# Nanobody substitutions against an Hflx-type G domain-containing protein

The target was the Hflx-type G domain-containing protein of Candidatus Bathyarchaeota archaeon.

Target sequence: MKLSSTLEETIYSDLILLVVDVSEPLNVIQRKLSVCLQTIERIGAAGIPIITALNKIDLLTEKEAYQKLESLKDATPKPVPISALYKTNFDALKNEILKILNNYVRAAITLPLNSETMSFISSLFKKTYIQTIKYANNEAHIILEAIPWFAEKVKNHVEKLDGEFEKL

Starting nanobody, numbered sequentially along the chain: QVQLVETGGGLVQAGGSLRLSCAASGNTFSIEMMGWFRQAPGKQRELVAAIFDNGVILYADSVKGRFTISRDNTKGSVYLQMNSLKPEDTAVYYCAAVAEDEFGDLTMYWGRGTQVTVSS

Folding the sequences together gives this model.
Amino acid sequence: MKLSSTLEETIYSDLILLVVDVSEPLNVIQRKLSVCLQTIERIGAAGIPIITALNKIDLLTEKEAYQKLESLKDATPKPVPISALYKTNFDALKNEILKILNNYVRAAITLPLNSETMSFISSLFKKTYIQTIKYANNEAHIILEAIPWFAEKVKNHVEKLDGEFEKL
Amino acid sequence: QVQLVETGGGLVQAGGSLRLSCAASGNTFSIEMMGWFRQAPGKQRELVAAIFDNGVILYADSVKGRFTISRDNTKGSVYLQMNSLKPEDTAVYYCAAVAEDEFGDLTMYWGRGTQVTVSS
Repeated sequence: MKLSSTLEETIYSDLILLVVDVSEPLNVIQRKLSVCLQTIERIGAAGIPIITALNKIDLLTEKEAYQKLESLKDATPKPVPISALYKTNFDALKNEILKILNNYVRAAITLPLNSETMSFISSLFKKTYIQTIKYANNEAHIILEAIPWFAEKVKNHVEKLDGEFEKL
Repeated sequence: QVQLVETGGGLVQAGGSLRLSCAASGNTFSIEMMGWFRQAPGKQRELVAAIFDNGVILYADSVKGRFTISRDNTKGSVYLQMNSLKPEDTAVYYCAAVAEDEFGDLTMYWGRGTQVTVSS
């Protein structure tokens, strides 16, 4: 799915890879990132981990690259400088991808169905990827995958709704 | 803020069929889920079937293979085709929708219900 006409991005069920041209001025980069991250949240993909490939690092001096990286580290998740032309730093990018995949939490959730829990489930479809959902014994049974901090937010909400949350 | 109106309930013999319809009005573009619950006398209201905006469908085990939920191309209308009806399907059937309230929060809305009675 393409989220922005100004940035190249790819969405997979487990990971979003943003590709950014860092040869552009810093303020342009930051504005494009802000719009893209806002769009990801709007389409309900905010719970998917994001890696940002800062491409075309070969067009910058070492000083320019480090200054832009320092300025962007809080503006976007997991920034990794690369050059796709020369395959620079591709091992670092692959390693960040593997870290995220190993950190994925798979959880089973059980909720009684009522107005509050159905509204919560509907919000999860907007904000996350539910792997399965079934209704049995007057309860919804959900399996989802998420990164640990988001899984913890889900766990806390499930417990407030008198449900059960179990890491798998 | 949505309002829901059910039609199609009634009396039917075991083995027969009924088709329930529900029309939503108001802020129908915010609907994230529509579905059907039922409540028999002395029992808790239970989910029968639901269809989410992304196309996911849930059925209670007791109705799988006999009931089919469907919707129009536009948001705001949902149907329940009930085949091979059994006396234990006797209940008041409620249309339900999850949609935004006046503050923008997702909330469940209920219809007034329609009686389905299945005689043996």

All structures and binding outcomes described here were predicted by computation, not measured.

## CDR2 and its neighbours at the target helix

In step 1, the E32Q/F52D/V56L variant was predicted to perform worse against the target than the starting design, which remained the baseline. Binder Glu32 had formed a salt bridge with target Lys126, Phe52 had rested on target Ile121, Ser122 and Phe125, and Val56 had also met Phe125. The variant could not be placed reliably. Burying a carboxylate in this largely nonpolar patch was probably costly.

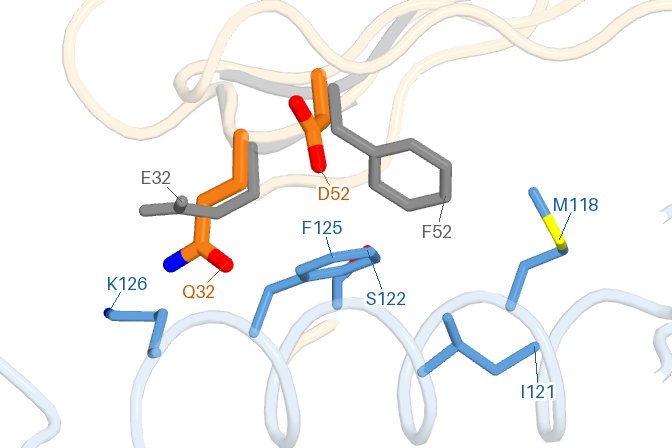
F52D and E32Q near target Ile121, Phe125 and Lys126, with old side chains in gray, new ones in orange and target residues in blue. Dashes in these pictures mark polar contacts in a single prediction; the text goes by what most predictions agree on, which may be fewer bonds.

After F52S/Y59H in step 2, the modelled interface was plausibly less stable than the baseline. Binder Tyr59 had only grazed target Tyr135, so the loss of the Phe52 ring, whose space serine cannot fill, was the likelier cause. No dependable binding geometry emerged to confirm this.

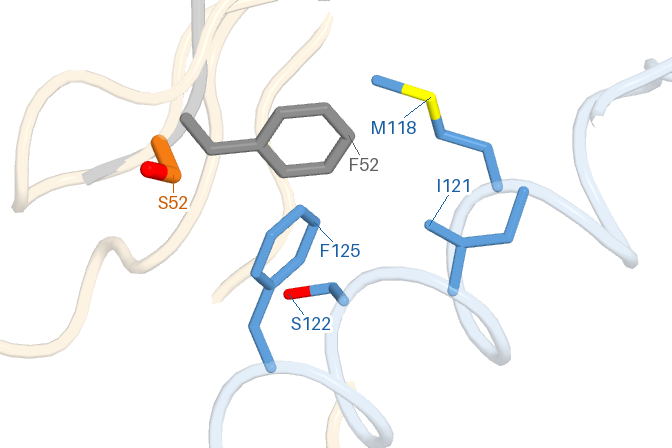
F52S beside target Met118, Ile121, Ser122 and Phe125.

With F52S/M108F in step 3, predicted binding moved downward. The binder again lost its ring at position 52, while flexible Met108, which had lain against target Ser115 and Met118, became a rigid aromatic. The complex was poorly defined, and the new ring evidently did not compensate for the old one.

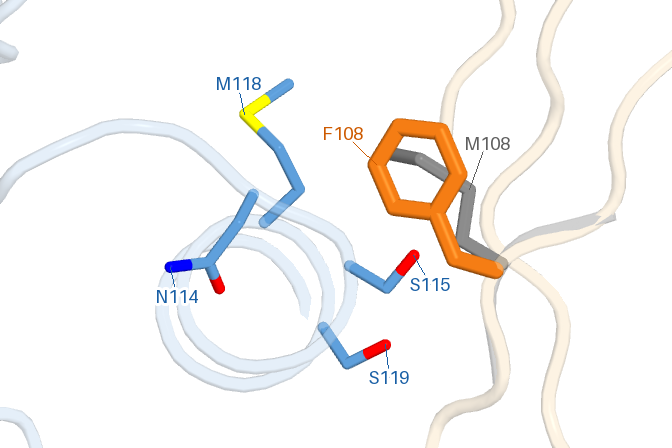
M108F beside target Asn114, Ser115, Met118 and Ser119.

## CDR3 along the helix serines

Step 4 introduced E32R/L106F, and the outcome was a decline in predicted binding. Binder Glu32 had paired with target Lys126, and binder Leu106 had covered target Ser122 and Ser123. Reversing the charge removed that pairing, but without a trustworthy model its effect could not be separated from that of the larger ring.

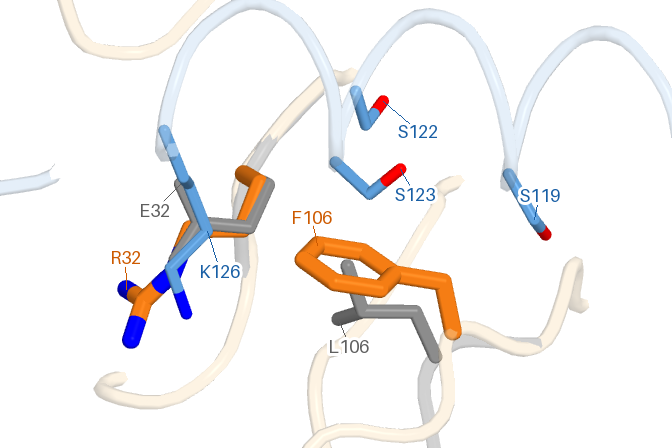
L106F and E32R near target Ser122, Ser123 and Lys126.

In step 5, N54R/V98L left the nanobody a weaker predicted binder. Binder Asn54 had contacted target Phe125, and binder Val98 had contacted target Ser119. Both replacements were larger and may have crowded the helix, although their positions remained uncertain.

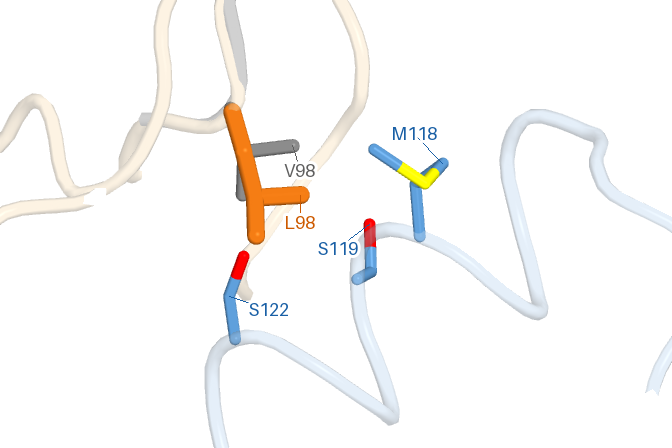
V98L facing target Met118, Ser119 and Ser122.

In step 6, the N54P/L106F/M108K variant was predicted to perform better than the baseline and replaced it. Binder Pro54 kept the contact with target Phe125. Phe106 retained leucine's contacts with target Ser122 and Ser123, extended to Ser119 and Lys126, and made a backbone hydrogen bond to Ser119. Binder Lys108 still lay against target Met118 and now hydrogen-bonded to the backbone of Ser115.

Elsewhere, binder Phe37 gained contact with target Asn114 and Met118, as did Phe52 with target Leu113. Close packing was lost between binder Glu32 and target Lys126, and between binder Met33 and target Met118. Lysine plausibly suited its site by combining a nonpolar stem with a donor tip, and phenylalanine by covering more helix, but no substitution was tested alone.

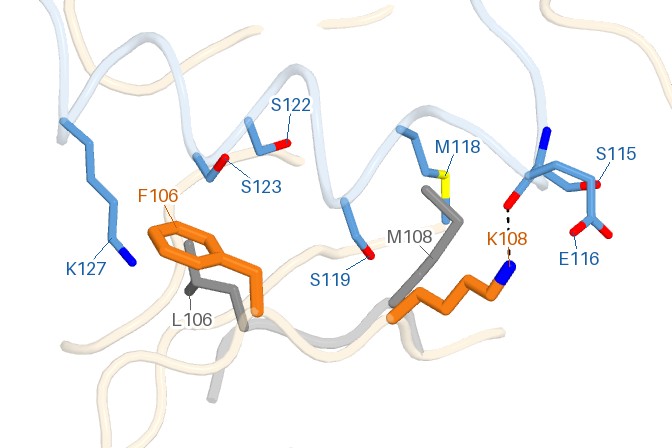
L106F and M108K along target Ser115, Met118, Ser119, Ser122 and Ser123.

## The nonpolar patch and the helix face

After F52Y/L58E/G104R in step 7, the modelled interface was plausibly far less stable, and no convincing arrangement was found. Binder Phe52 had sat among target Leu113, Ile121, Ser122 and Phe125, and Leu58 against target Ile133 and Tyr135 on a strand. Binder Gly104 had only brushed target Lys127. The added hydroxyl and carboxylate may have been hard to bury, and arginine may have been repelled by the lysine.

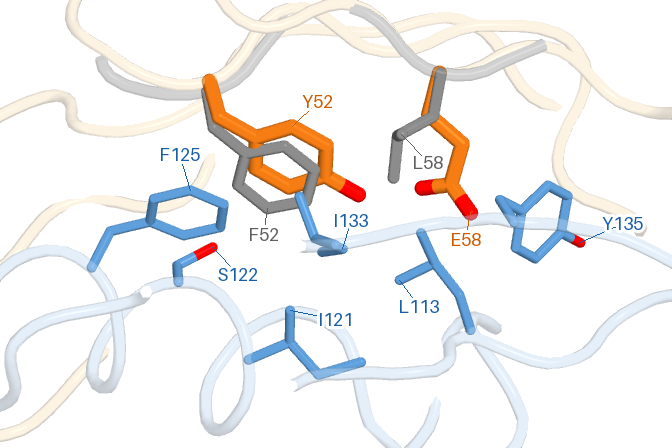
F52Y and L58E near target Leu113, Ile121, Phe125, Ile133 and Tyr135.

With Y59M/V98N in step 8, predicted binding moved sharply downward. Binder Val98 by then contacted target Met118, Ser119 and Ser122, whereas Tyr59 hardly reached target Tyr135. The new contacts could not be established, but replacing a snug nonpolar valine with an amide that needs hydrogen-bond partners seemed the greater liability.

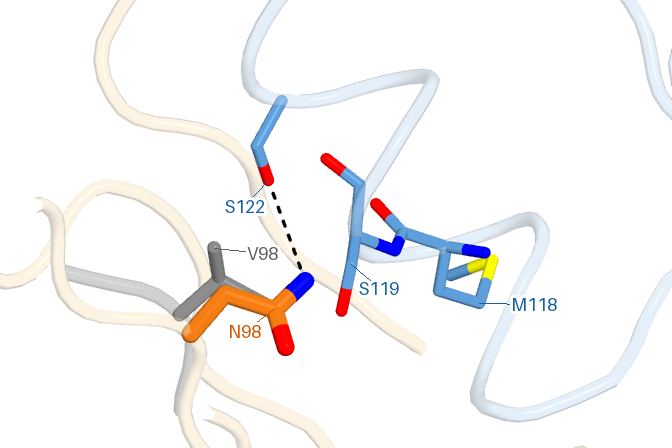
V98N facing target Met118, Ser119 and Ser122.

Step 9 introduced M33Y/F106H/T107L, and the outcome was a large predicted decline, with no settled complex. Binder Met33 had made only marginal contact with target Met118 and Ser122, as had Thr107 with target Ser119. Binder Phe106 had spanned the helix from target Ser119 to Lys126. The smaller, more polar histidine may have covered it poorly, though added bulk at the other positions could also have interfered.

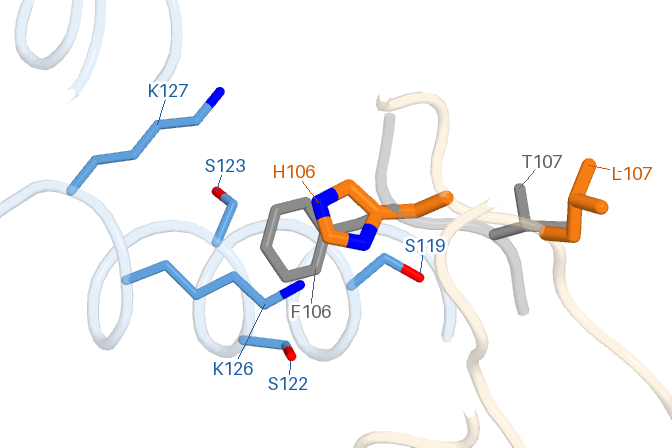
F106H and T107L near target Ser119, Ser122, Ser123 and Lys126.

In step 10, E32L/F106W left the nanobody a much weaker predicted binder. Leucine could not maintain the salt bridge from binder Glu32 to target Lys126, and tryptophan may have been too large for the place Phe106 had held over the target serines. The variant's placement was too uncertain to distinguish these explanations.

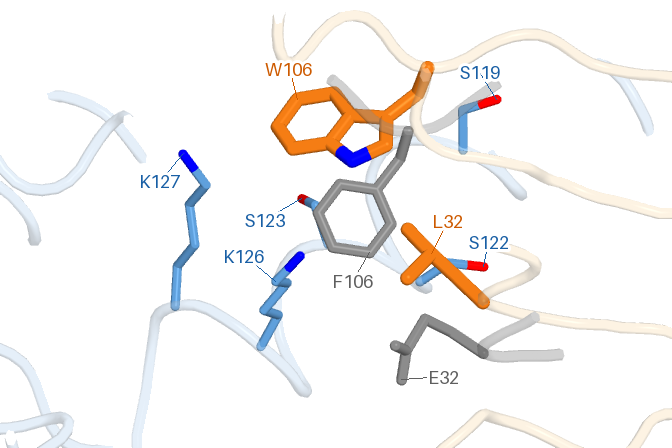
F106W and E32L near target Ser122, Ser123, Lys126 and Lys127.

In step 11, the F52V/F106N variant was predicted to perform far worse than the baseline and had no clear binding mode. It lacked both the binder ring beside target Ile121 and Phe125 and the ring over the target serines. Two smaller side chains probably could not replace that much contact surface.

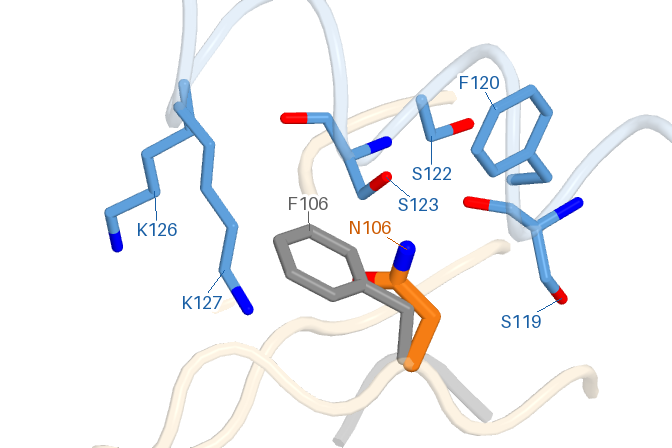
F106N beside target Ser119, Ser122, Ser123 and Lys126.

## CDR1 and the interface rim

After T28I/S30G in step 12, the modelled interface was plausibly about as stable as before, and the pair was not carried forward. Neither binder position made lasting contact with the target before or after, which probably explained the tolerance. Binder Lys108 gained packing against target Ser115 without evident benefit.

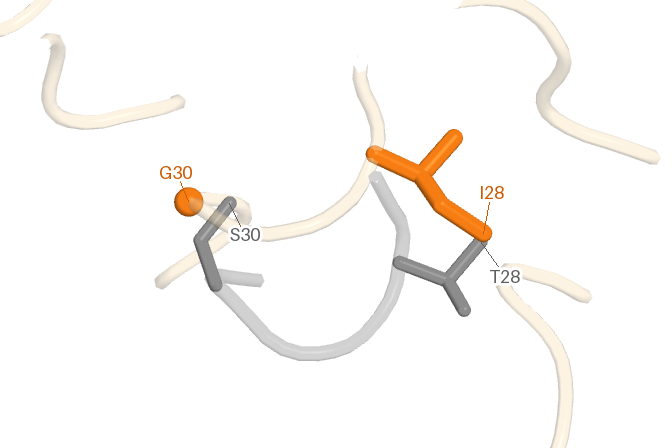
T28I and S30G, with no target residue close enough to be drawn.

With P54I/A97G/T107S in step 13, predicted binding moved steeply downward. Binder Pro54 had rested on target Phe125, while Ala97 and Thr107 had only skimmed target Met118 and Ser119, respectively. No reliable complex was obtained. Removing a proline and adding a glycine may have loosened the loops that held the contacting residues in place.

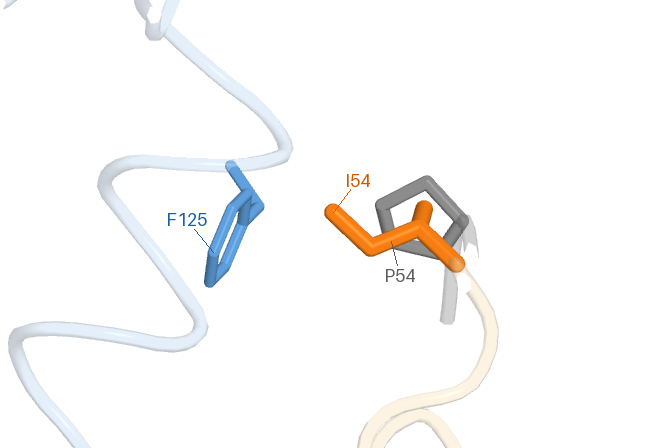
P54I beside target Phe125.

## The loops around target Lys126 and Ser119

Step 14 introduced E32R/A99L, and the outcome was a predicted improvement that set a new baseline. Binder Arg32 replaced the salt bridge to target Lys126 with a nearby like charge, and binder position 99 had no stable target contact as either alanine or leucine. Binder Lys108 gained a hydrogen bond to target Ser115, while Phe106 lost its hydrogen bond and packing with target Ser119. These contacts did not explain the gain. E32R had also been part of the decline in step 4, so it could not be credited alone.

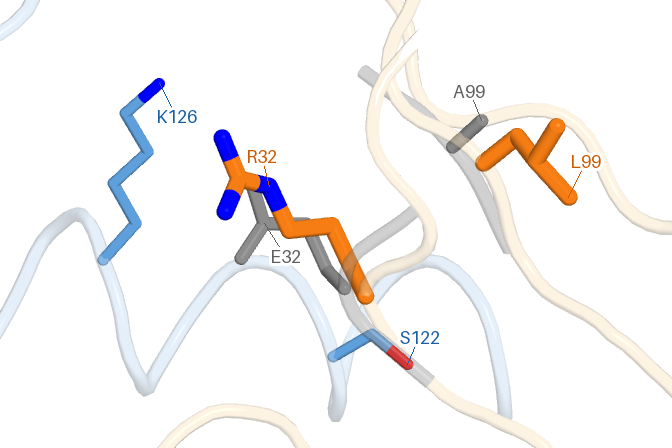
E32R and A99L with target Ser122 and Lys126.

In step 15, P54Y/E100F left the nanobody a far weaker predicted binder, with no well-defined placement. In the baseline, binder Glu100 lay against target Lys126 and formed a salt bridge with it, which phenylalanine could not do. Tyrosine also replaced the compact, rigid proline next to target Phe125. Either change could have been responsible.

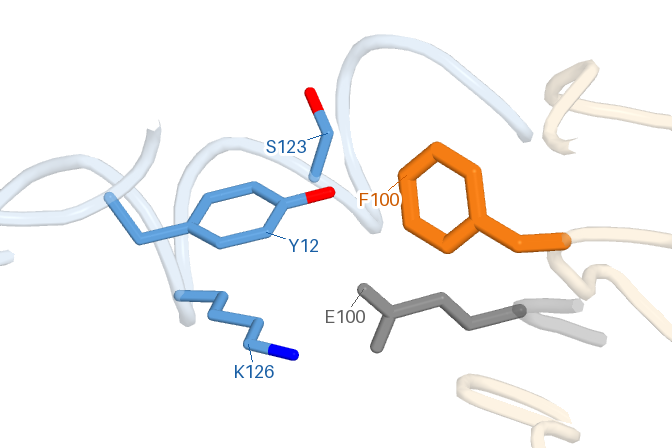
E100F near target Tyr12, Ser123 and Lys126.

In step 16, the V98I/G104R/F106I variant was predicted to perform much worse than the baseline. Binder Val98 had fitted against target Met118, Ser119 and Ser122, and Phe106 against target Ser122, Ser123 and Lys126; binder Gly104 had no persistent contact. The new geometry was unresolved. Both isoleucines preserved nonpolar character, so shape may have mattered, although the added positive charge was another possible cause.

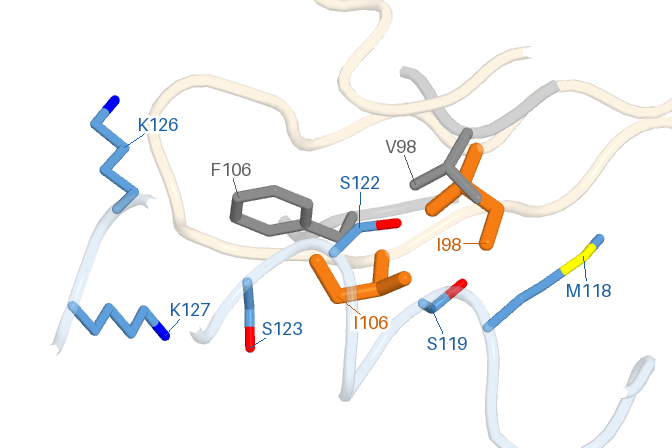
F106I and V98I along target Met118, Ser119, Ser122, Ser123 and Lys126.

After E100W/T107S in step 17, the modelled interface was plausibly far less stable, and the binder found no assured position. Binder Thr107 had touched target Ser119 only lightly, whereas Glu100 had paired with target Lys126. A second large decline with an aromatic at position 100 suggested that the salt bridge mattered, though T107S had likewise now appeared in two large declines.

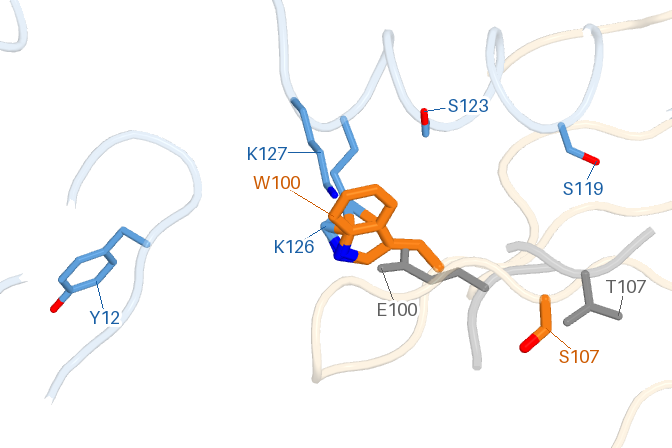
E100W and T107S near target Tyr12, Ser119, Ser123 and Lys126.

With D105N/T107P in step 18, predicted binding moved upward, and both substitutions were kept. Binder Asn105, like the aspartate before it, had no sustained target contact, and Pro107 only brushed target Ser119, as threonine had. Between them, however, binder Phe106 regained its packing and backbone hydrogen bond with Ser119. The restricted proline backbone or the removal of a charge may have favored a loop shape that seated it better.

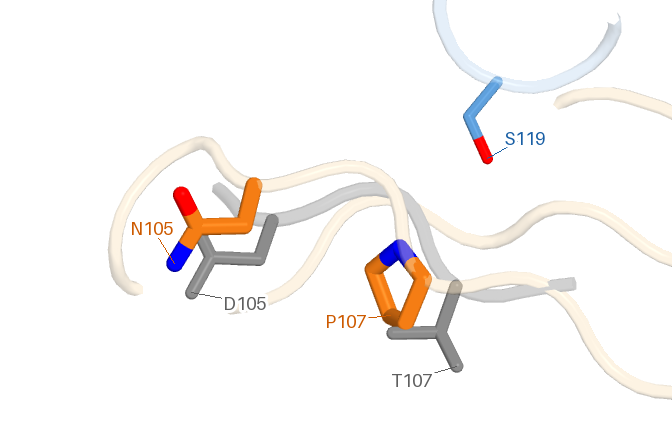
T107P and D105N with target Ser119.

## The interface as a whole

The design from step 18 was the best overall. It carried E32R/N54P/A99L/D105N/L106F/T107P/M108K and was predicted to bind far better than the starting nanobody, with moderate confidence in the modelled interface.

Final sequence: QVQLVETGGGLVQAGGSLRLSCAASGNTFSIRMMGWFRQAPGKQRELVAAIFDPGVILYADSVKGRFTISRDNTKGSVYLQMNSLKPEDTAVYYCAAVLEDEFGNFPKYWGRGTQVTVSS

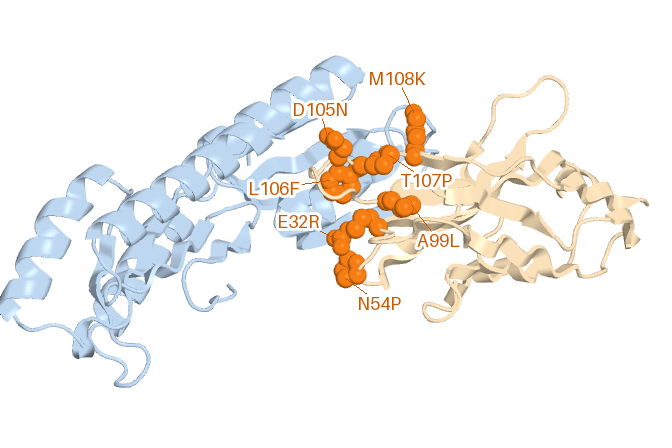
The whole final complex, with the target in pale blue, the binder in pale orange and the side chains that differ from the start as orange spheres.

The predictions favored nonpolar cover for the target patch formed by Leu113, Ile121, Phe125, Ile133 and Tyr135. The binder supplied it with the ring of Phe52, supported by Leu47, Pro54, Val56 and Leu58. Along the target helix, they favored a compact valine at binder position 98 and a phenylalanine at 106, with binder Phe37, Ala96 and Trp110 gathered around target Met118.

The favored polar contacts ran from an acidic binder Glu100 to target Lys126, from the long hydrogen-bond donor Lys108 to target Ser115, and from binder Asp61 to the backbone of target Asn137. An acid at binder position 32 was dispensable in at least one background, and residues with little direct contact, such as those flanking Phe106, appeared able to help indirectly.

The predictions disfavored variants with a smaller or more polar residue at binder position 52, a charge at 58, an aromatic at 100, or any tested replacement of Pro54, Val98 or Phe106. Because every step combined substitutions, these preferences remained inferences, strongest where the pattern recurred at positions 52, 98 and 106.